# Reading an antibody interface on nucleoside 2-deoxyribosyltransferase

The surface this antibody covers on nucleoside 2-deoxyribosyltransferase consists of two helical stretches and nearby loops, where glutamates sit among valines and leucines.

The target sequence is: MKFYIAARFDKRDEVKELHKVLIETGHEIVGDWTGHQPIKPYDKNQDMAKEYSVDDINSAKDADVFIILSDEAGTGMYVELGAAIASNLLIGKPKIYAVGEHNSRSMFYFHPSVERFSSVEDVLSVI

The starting antibody Fv is: VH: QVQLQESGPGLVKPSETLSLTCTVSGFTPRYPLDHWVRQAPGKGLEWLGVILNTVPQKYNTPFTSRLTISVDTSKNQFSLKLSSVTAADTAVYYCARLSVDDGTHWGQGTLVTVSS VL: EIVLTQSPDFQSVTPKEKVTITCRASQSVSKFVHWYQQKPDQSPKLLIKHATELQSGIPSRFSGSGSGTDFTLTINSLEAEDAATYYCQQNGKGQYTFGQGTKLEIK

Computed backbone of the complex, before any changes:
């Protein structure tokens, strides 16, 4: 299955480790954003911001499985969550999972297309 | 550098539970993917199961009713329990971290003999 | 369940010859096949990962090829230290499977 992992940019090293596990267990990664350069402030890096936002949204909507690592902060991952929800409503994919202790901070984690788990390990054990 | 070492009894009576522990030293990633593999004398490698961090992911189908893999994070150990053993369960048991991009890491193996 | 079938089961070979070992999967496993060498009384050692990638520290006489269902391990110019049992292993369908092994002996 094709996976997209949404998280804050400062979690990119944890996401790299998760990508390795997904590949080892026979899955693919779509939109590996962990190799992106930090591009804040965005108004000083407009071409890269355009490219990255297109790639990340297309990957989030085209995945088979979308996992968001909930966090007390971050904004871009919620936009990707919105894209995944819209795609699920239109074409029935991706399957959407919100994981971690902060997965009640947004009403969108309670959208009917989103399933909440305490850990990625639990998600992987049931799919 | 990661090192794995098996420990446990080398002799188990038929119908009892085989119990082994793997002690992991060195680096532990956020998402460790740890395995048990066995090899009967003169035979090939047989995969038993895998656990991701503290959550078992999959057991090899013939073993699903008898096998439990678990983790004690406070001791950096993961364990194997195989119930209702017979002579067919006599093997060298390996614990392993089969992350090929990290080069794979194997314990030395421990022989467990099932005999009266 | 995915079965990996290796061929041959056993081969006696002369040093400096080219050796080919095959591994056939009962279903497609993409490139998720890995090759191991095991010498007597030792743990397995990774040789080739992802069908074709040589593991660090492994001599360049080892190579791998294939994708899908048919995979090959090749040893160019066999050396005496290569006497061992070789296994393919797959992880492309959510579980792990080893082939039955190929034992190489040196004449």
């Amino acid at each position: 299955m094709k996976f997209y992992i949404a998280a804050r940019f400062d979690k990119r090293d944890e996401v790299k480790e998760l990508h390795k596990v997904l590949i080892e267990t026979g899955h693919e990664i779509v939109g590996d954003w962990t190799g992106h350069q930090p591009i804040k402030p965005y108004d000083k890096n407009q071409d890269m911001a355009k490219e990255y936002s297109v790639d990340d949204i297309n990957s989030a909507k085209d995945a088979d499985v979308f996992i968001i690592l909930s966090d007390e902060a971050g904004t871009g991952m919620y936009v990707e969550l919105g894209a995944a929800i819209a795609s699920n409503l239109l074409i029935g994919k991706p399957k959407i999972y919100a994981v971690g202790e902060h997965n009640s901070r947004s009403m969108f984690y309670f959208h009917p297309s989103v399933e909440r788990f305490s850990s990625v390990e639990d998600v992987l054990s049931v799919i | 550098q990661v090192q794995l070492q098996e420990s446990g009894p080398g002799l188990v009576k038929p119908s009892e539970t085989l119990s082994l522990t793997c002690t992991v030293s060195g680096f532990t990633p956020r998402y460790p993917l740890d395995h048990w593999v066995r090899q009967a004398p003169g035979k090939g490698l047989e995969w038993l199961g895998v656990i991701l961090n503290t959550v078992p992911q999959k057991y090899n189908t013939p073993f699903t009713s008898r096998l439990t893999i678990s983790v004690d994070t406070s001791k950096n150990q993961f364990s194997l329990k195989l119930s209702s053993v017979t002579a067919a369960d006599t093997a060298v048991y390996y614990c392993a971290r089969l992350s090929v991009d990290d080069g794979t890491h194997w314990g030395q193996g421990t022989l467990v003999t099932v005999s009266s | 369940e995915i079965v990996l079938t290796q061929s041959p089961d056993f081969q006696s070979v002369t040093p400096k010859e080219k050796v080919t070992i095959t591994c056939r999967a009962s279903q497609s496993v993409s490139k998720f096949v890995h090759w191991y060498q095991q010498k007597p009384d030792q743990s397995p050692k990774l040789l080739i990962k992802h069908a074709t990638e040589l593991q660090s520290g492994i001599p360049s006489r080892f190579s791998g090829s294939g994708s899908g269902t048919d995979f090959t391990l090749t040893i160019n110019s066999l050396e005496a230290e290569d006497a061992a049992t070789y296994y393919c292993q797959q992880n492309g369908k959510g579980q792990y499977t080893f082939g039955q092994g190929t034992k190489l002996e040196i004449k």

All structures and binding changes here are computed, not measured. Antibody residues are marked heavy or light and numbered sequentially along each chain. Each design is built on, and compared with, the running best.

## 1. What do glycine in place of heavy Pro29 and arginine in place of heavy Gln57 do?

The design ranks far lower than the start and is set aside. Heavy Gln57, in CDR-H2, hydrogen-bonds to the backbone of target Glu121 and rests against Leu124 and Ser125, while heavy Pro29 only grazes target Glu17. The variant cannot be placed reliably, and neither substitution can be singled out.

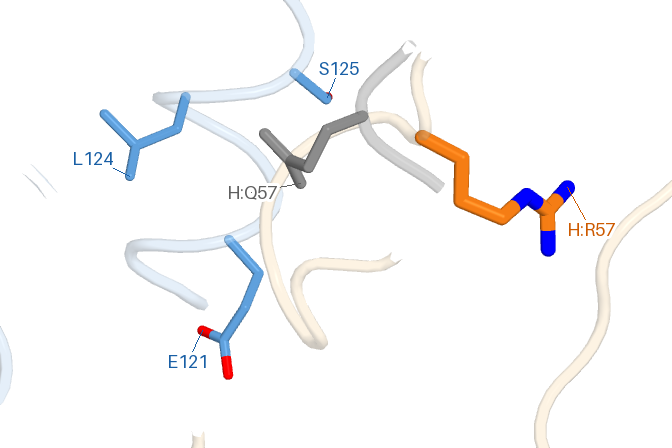
Arginine (orange) in place of heavy Gln57 (gray), overlaid on the earlier pose, with target Glu121, Leu124 and Ser125 (blue). The close-ups each come from a single predicted structure, whose polar contacts are dashed; the text counts only contacts that most of the models share.

## 2. What about glycine in place of heavy Ser99 and asparagine in place of light Lys93?

Predicted affinity increases, making this the running best. In CDR-H3, serine only brushes target Glu24, whereas glycine hydrogen-bonds to it through the backbone, perhaps because the loop can settle closer. Light position 93 makes no lasting contact either way, though it may still contribute.

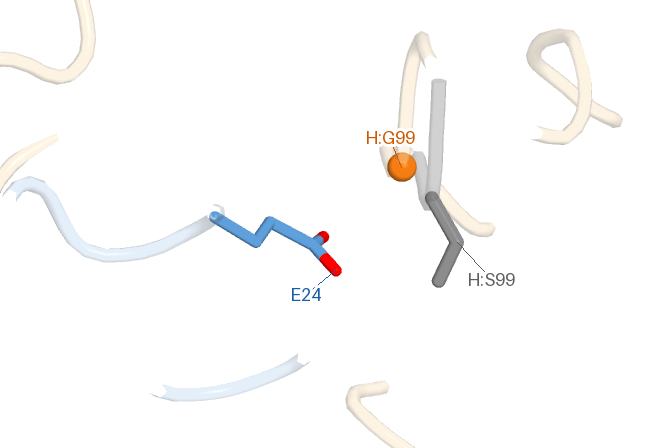
Glycine in place of heavy Ser99, with target Glu24.

## 3. How does threonine fare in place of heavy Leu52?

It is predicted to bind far worse, so leucine stays. This CDR-H2 leucine lies against target Val21 and Glu121, spanning both helical stretches. Threonine is shorter and more polar and probably cannot fill that space; no dependable pose emerges.

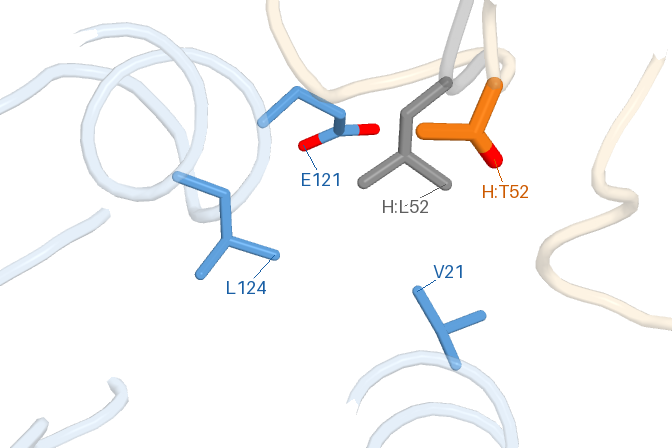
Threonine in place of heavy Leu52, overlaid on the earlier pose, with target Val21, Glu121 and Leu124.

## 4. What follows from tyrosine in place of light Gly92?

The design ranks higher and becomes the running best. Glycine in this CDR-L3 position skims target Gly26, and tyrosine only skims Thr25 and Gly26, so the benefit may be indirect. Light Asn93 gains a hydrogen bond to the backbone of target Met1, and heavy Tyr31 trades contact with target Glu14 for Val21. Less favorably, heavy Asp101 approaches the like-charged target Glu24.

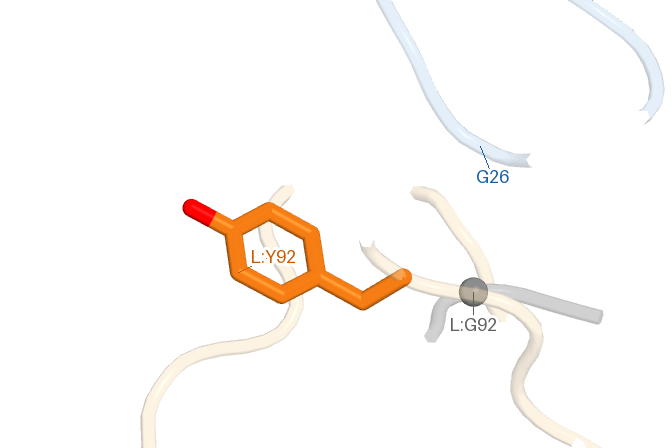
Tyrosine in place of light Gly92, with target Gly26.

## 5. What happens with tryptophan in place of heavy Tyr31 and asparagine in place of heavy Leu52?

Predicted affinity decreases sharply, and both are dropped. Heavy Tyr31, in CDR-H1, nestles against target Glu17, Leu18, Val21 and Glu121, sharing that patch with heavy Leu52. A bulkier ring, a polar replacement for leucine, or both could spoil the fit, but the modelled complex is too uncertain to tell.

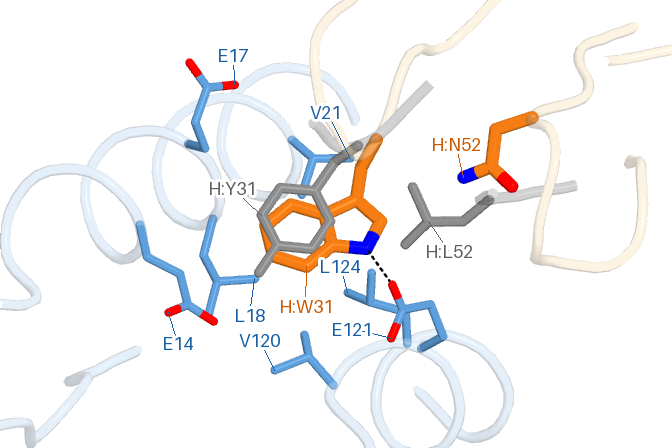
Tryptophan in place of heavy Tyr31 and asparagine in place of heavy Leu52, with target residues including Glu17, Leu18, Val21 and Glu121.

## 6. What does glycine do in place of heavy Val55?

This substitution is predicted to be strongly deleterious and is not kept. Valine leans on target Glu121, while glycine has no stable contact. Nearby, heavy Gln57 loses its hydrogen bonds to the backbone of target Glu121 and Ser125. New packing elsewhere does not compensate, suggesting that valine helps position CDR-H2.

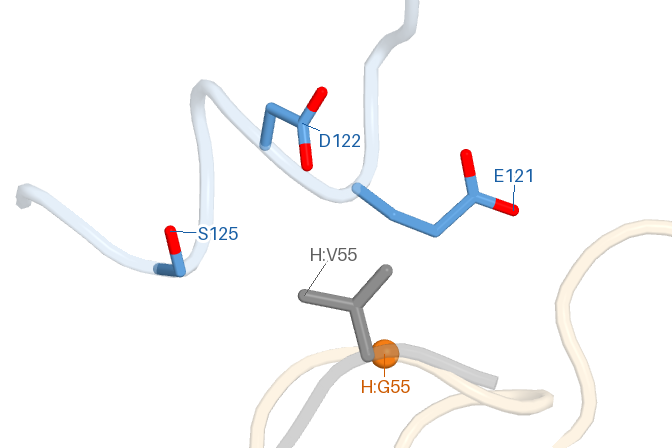
Glycine in place of heavy Val55, with target Glu121, Asp122 and Ser125.

## 7. How does isoleucine fare in place of both heavy Asn53 and light Asn93?

The pair ranks far lower, so both asparagines stay. The isoleucines still touch target Glu121 and His27, respectively, but their side chains cannot hydrogen-bond. Heavy position 53 loses its bond to target Glu121, and light position 93 loses those to target Met1 and His27. Losses at either site could explain the drop.

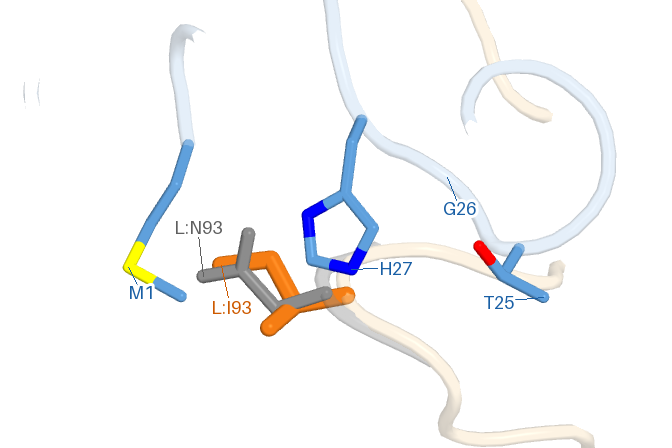
Isoleucine in place of light Asn93, with target Met1, Thr25, Gly26 and His27.

## 8. What about methionine in place of light Phe32 and arginine in place of light Asn91?

This design is predicted to bind worse, and the running best stands. The CDR-L1 phenylalanine covers target Gly26, His27 and Glu28, while methionine reaches only Gly26. Arginine swaps a hydrogen bond to the backbone of target Glu24 for a salt bridge with its side chain. Light Asn93 also loses bonds to the target backbone, and together the losses apparently outweigh the gains.

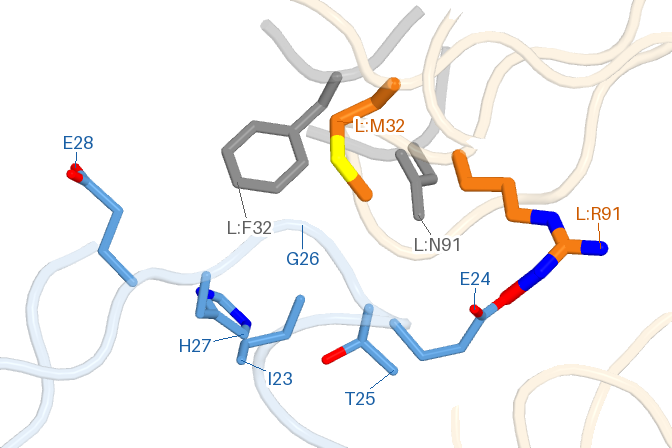
Methionine in place of light Phe32 and arginine in place of light Asn91, with target Ile23 through Glu28.

## 9. What does aspartate do in place of heavy Leu33?

Predicted affinity decreases steeply, and leucine is retained. This CDR-H1 residue sits against target Glu24 and Thr25. Aspartate would put a negative charge beside the glutamate while removing nonpolar surface, though without a trustworthy pose this remains an inference.

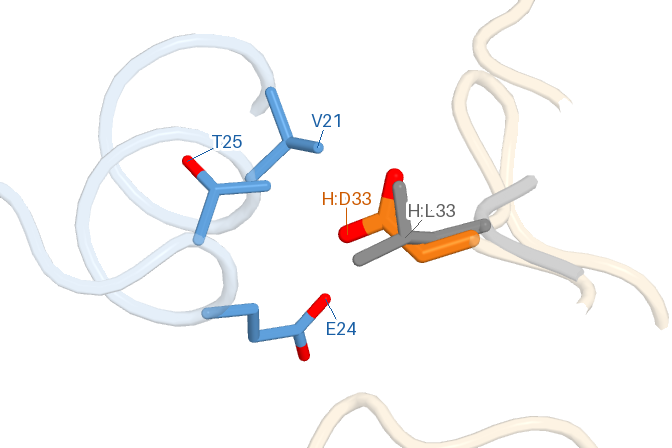
Aspartate in place of heavy Leu33, overlaid on the earlier pose, with target Val21, Glu24 and Thr25.

## 10. What follows from asparagine in place of heavy Asp34 and glutamate in place of heavy Asp102?

Together they are predicted to be beneficial, and both join the running best. Neither aspartate holds a steady target contact beforehand; afterward, the longer glutamate just reaches target Lys20. Elsewhere, hydrogen bonds return between heavy Tyr31 and target Glu14, and between heavy Gly99 and target Glu24. Heavy Asp101 also stops crowding that glutamate with like charge. The gain may come from these indirect shifts.

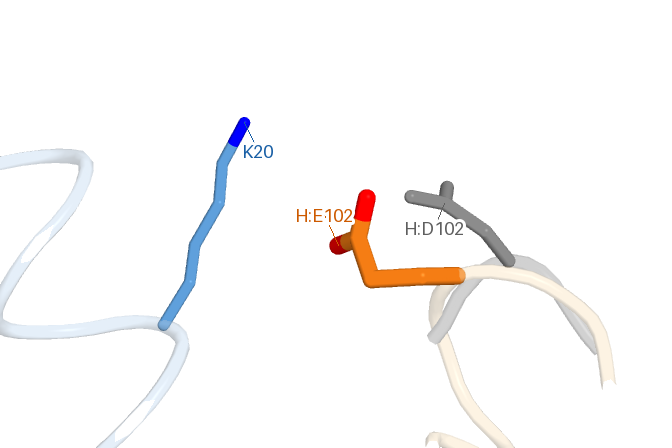
Glutamate in place of heavy Asp102, with target Lys20.

## 11. What happens with lysine in place of heavy Leu33 and methionine in place of heavy Lys58?

The design ranks far lower and is discarded. The antibody adopts a different pose, with the new lysine bonding to the backbone of target Leu124 and Ile127, whereas leucine lay on Glu24 and Thr25. Heavy position 58 loses its faint contact with target Ile127. The original site may suit lysine poorly, but the pairing leaves that open.

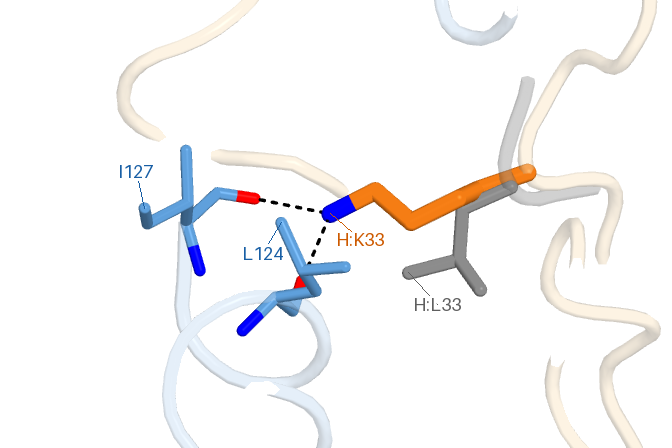
Lysine in place of heavy Leu33, with the earlier binder overlaid on the new pose, beside target Leu124 and Ile127.

## 12. How does tyrosine fare in place of heavy Leu33?

It is predicted to bind far worse and is not carried forward. Leucine's fit against target Glu24 and Thr25 gives way to an uncertain pose. Since acidic, basic and aromatic replacements all rank far lower, the site seems to prefer a medium-sized aliphatic side chain.

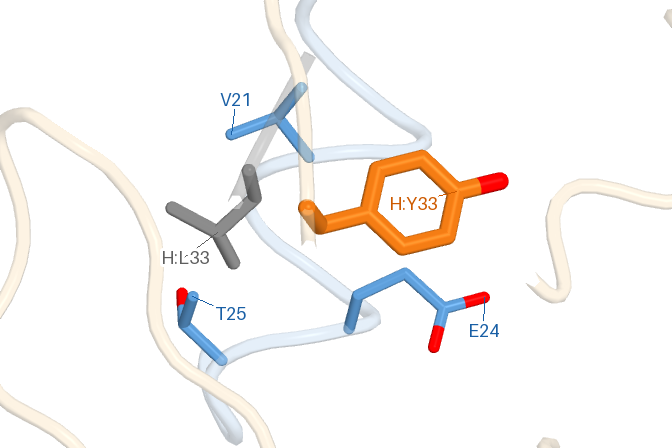
Tyrosine in place of heavy Leu33, with target Val21, Glu24 and Thr25.

## 13. What do arginine in place of heavy Val55 and histidine in place of light Phe32 do?

The combination is predicted to be strongly deleterious, leaving the running best unchanged. Arginine keeps contact with target Glu121, adding a salt bridge to Asp122 and a hydrogen bond to Ser125. Histidine stays on target Gly26 and bonds to its backbone. These contacts do not explain the drop, though stripping water from polar groups can cost more than new bonds repay.

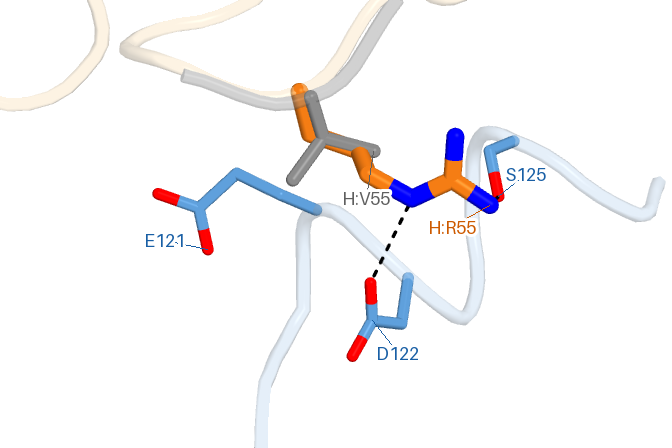
Arginine in place of heavy Val55, with target Glu121, Asp122 and Ser125.

## 14. What about lysine in place of heavy Arg30 and histidine in place of heavy Leu52?

Predicted affinity decreases greatly, and neither is kept. Heavy Arg30 lies along target Glu14 and Glu17, forming a salt bridge with the former. Lysine preserves the charge, while histidine would bring a polar ring to target Val21 and Glu121. The variant has no convincing pose; losing leucine is a plausible cause, but is not isolated here.

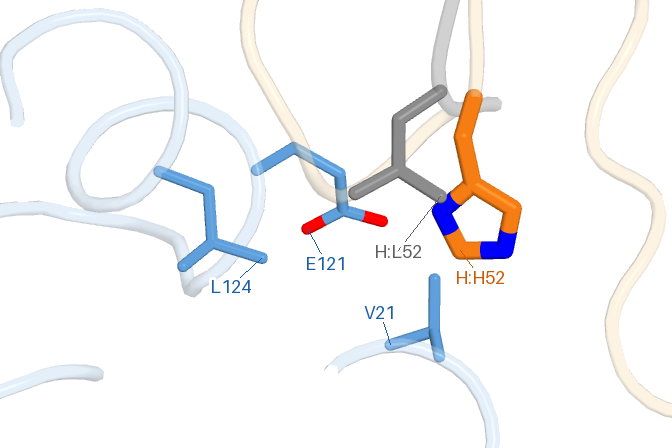
Histidine in place of heavy Leu52, overlaid on the earlier pose, with target Val21, Glu121 and Leu124.

## What this target wants from a binder

Design 10 is the overall best and ranks far higher than the start. It carries heavy Asn34, Gly99 and Glu102, plus light Tyr92 and Asn93, in a confidently predicted interface.

Its sequence is: VH: QVQLQESGPGLVKPSETLSLTCTVSGFTPRYPLNHWVRQAPGKGLEWLGVILNTVPQKYNTPFTSRLTISVDTSKNQFSLKLSSVTAADTAVYYCARLGVDEGTHWGQGTLVTVSS VL: EIVLTQSPDFQSVTPKEKVTITCRASQSVSKFVHWYQQKPDQSPKLLIKHATELQSGIPSRFSGSGSGTDFTLTINSLEAEDAATYYCQQNYNGQYTFGQGTKLEIK

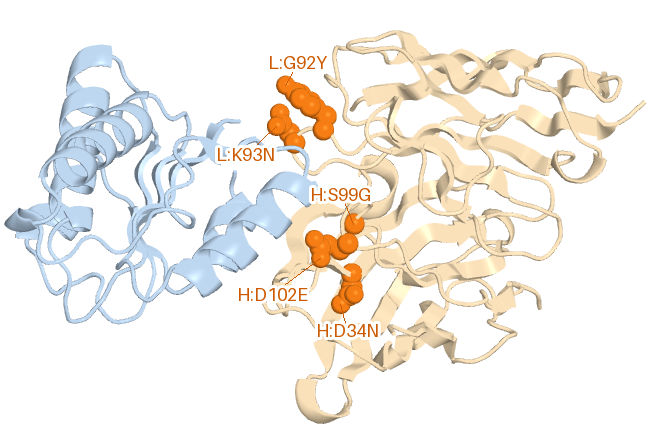
The final complex, with the target pale blue, the binder pale orange and side chains that differ from the start as orange spheres.

Across the helices, the predictions favor aliphatic packing: heavy Leu33 on target Glu24 and Thr25, heavy Leu52 on target Val21 and Glu121, and heavy Val55 on target Glu121. Single substitutions support each of these.

Paired substitutions suggest, less firmly, keeping aromatic rings at heavy Tyr31 and light Phe32, hydrogen-bonding amides at heavy Asn53 and Gln57 and light Asn91 and Asn93, and heavy Arg30 beside target Glu14. The favored design also holds target Glu24 through the backbone of heavy Gly99 and the side chain of light Tyr96.

The predictions disfavor trading the aliphatic residues for smaller, polar or bulky ones. Although the surface is acidic, they give no support to adding positive charge: every design that does so ranks lower, even when a new salt bridge forms.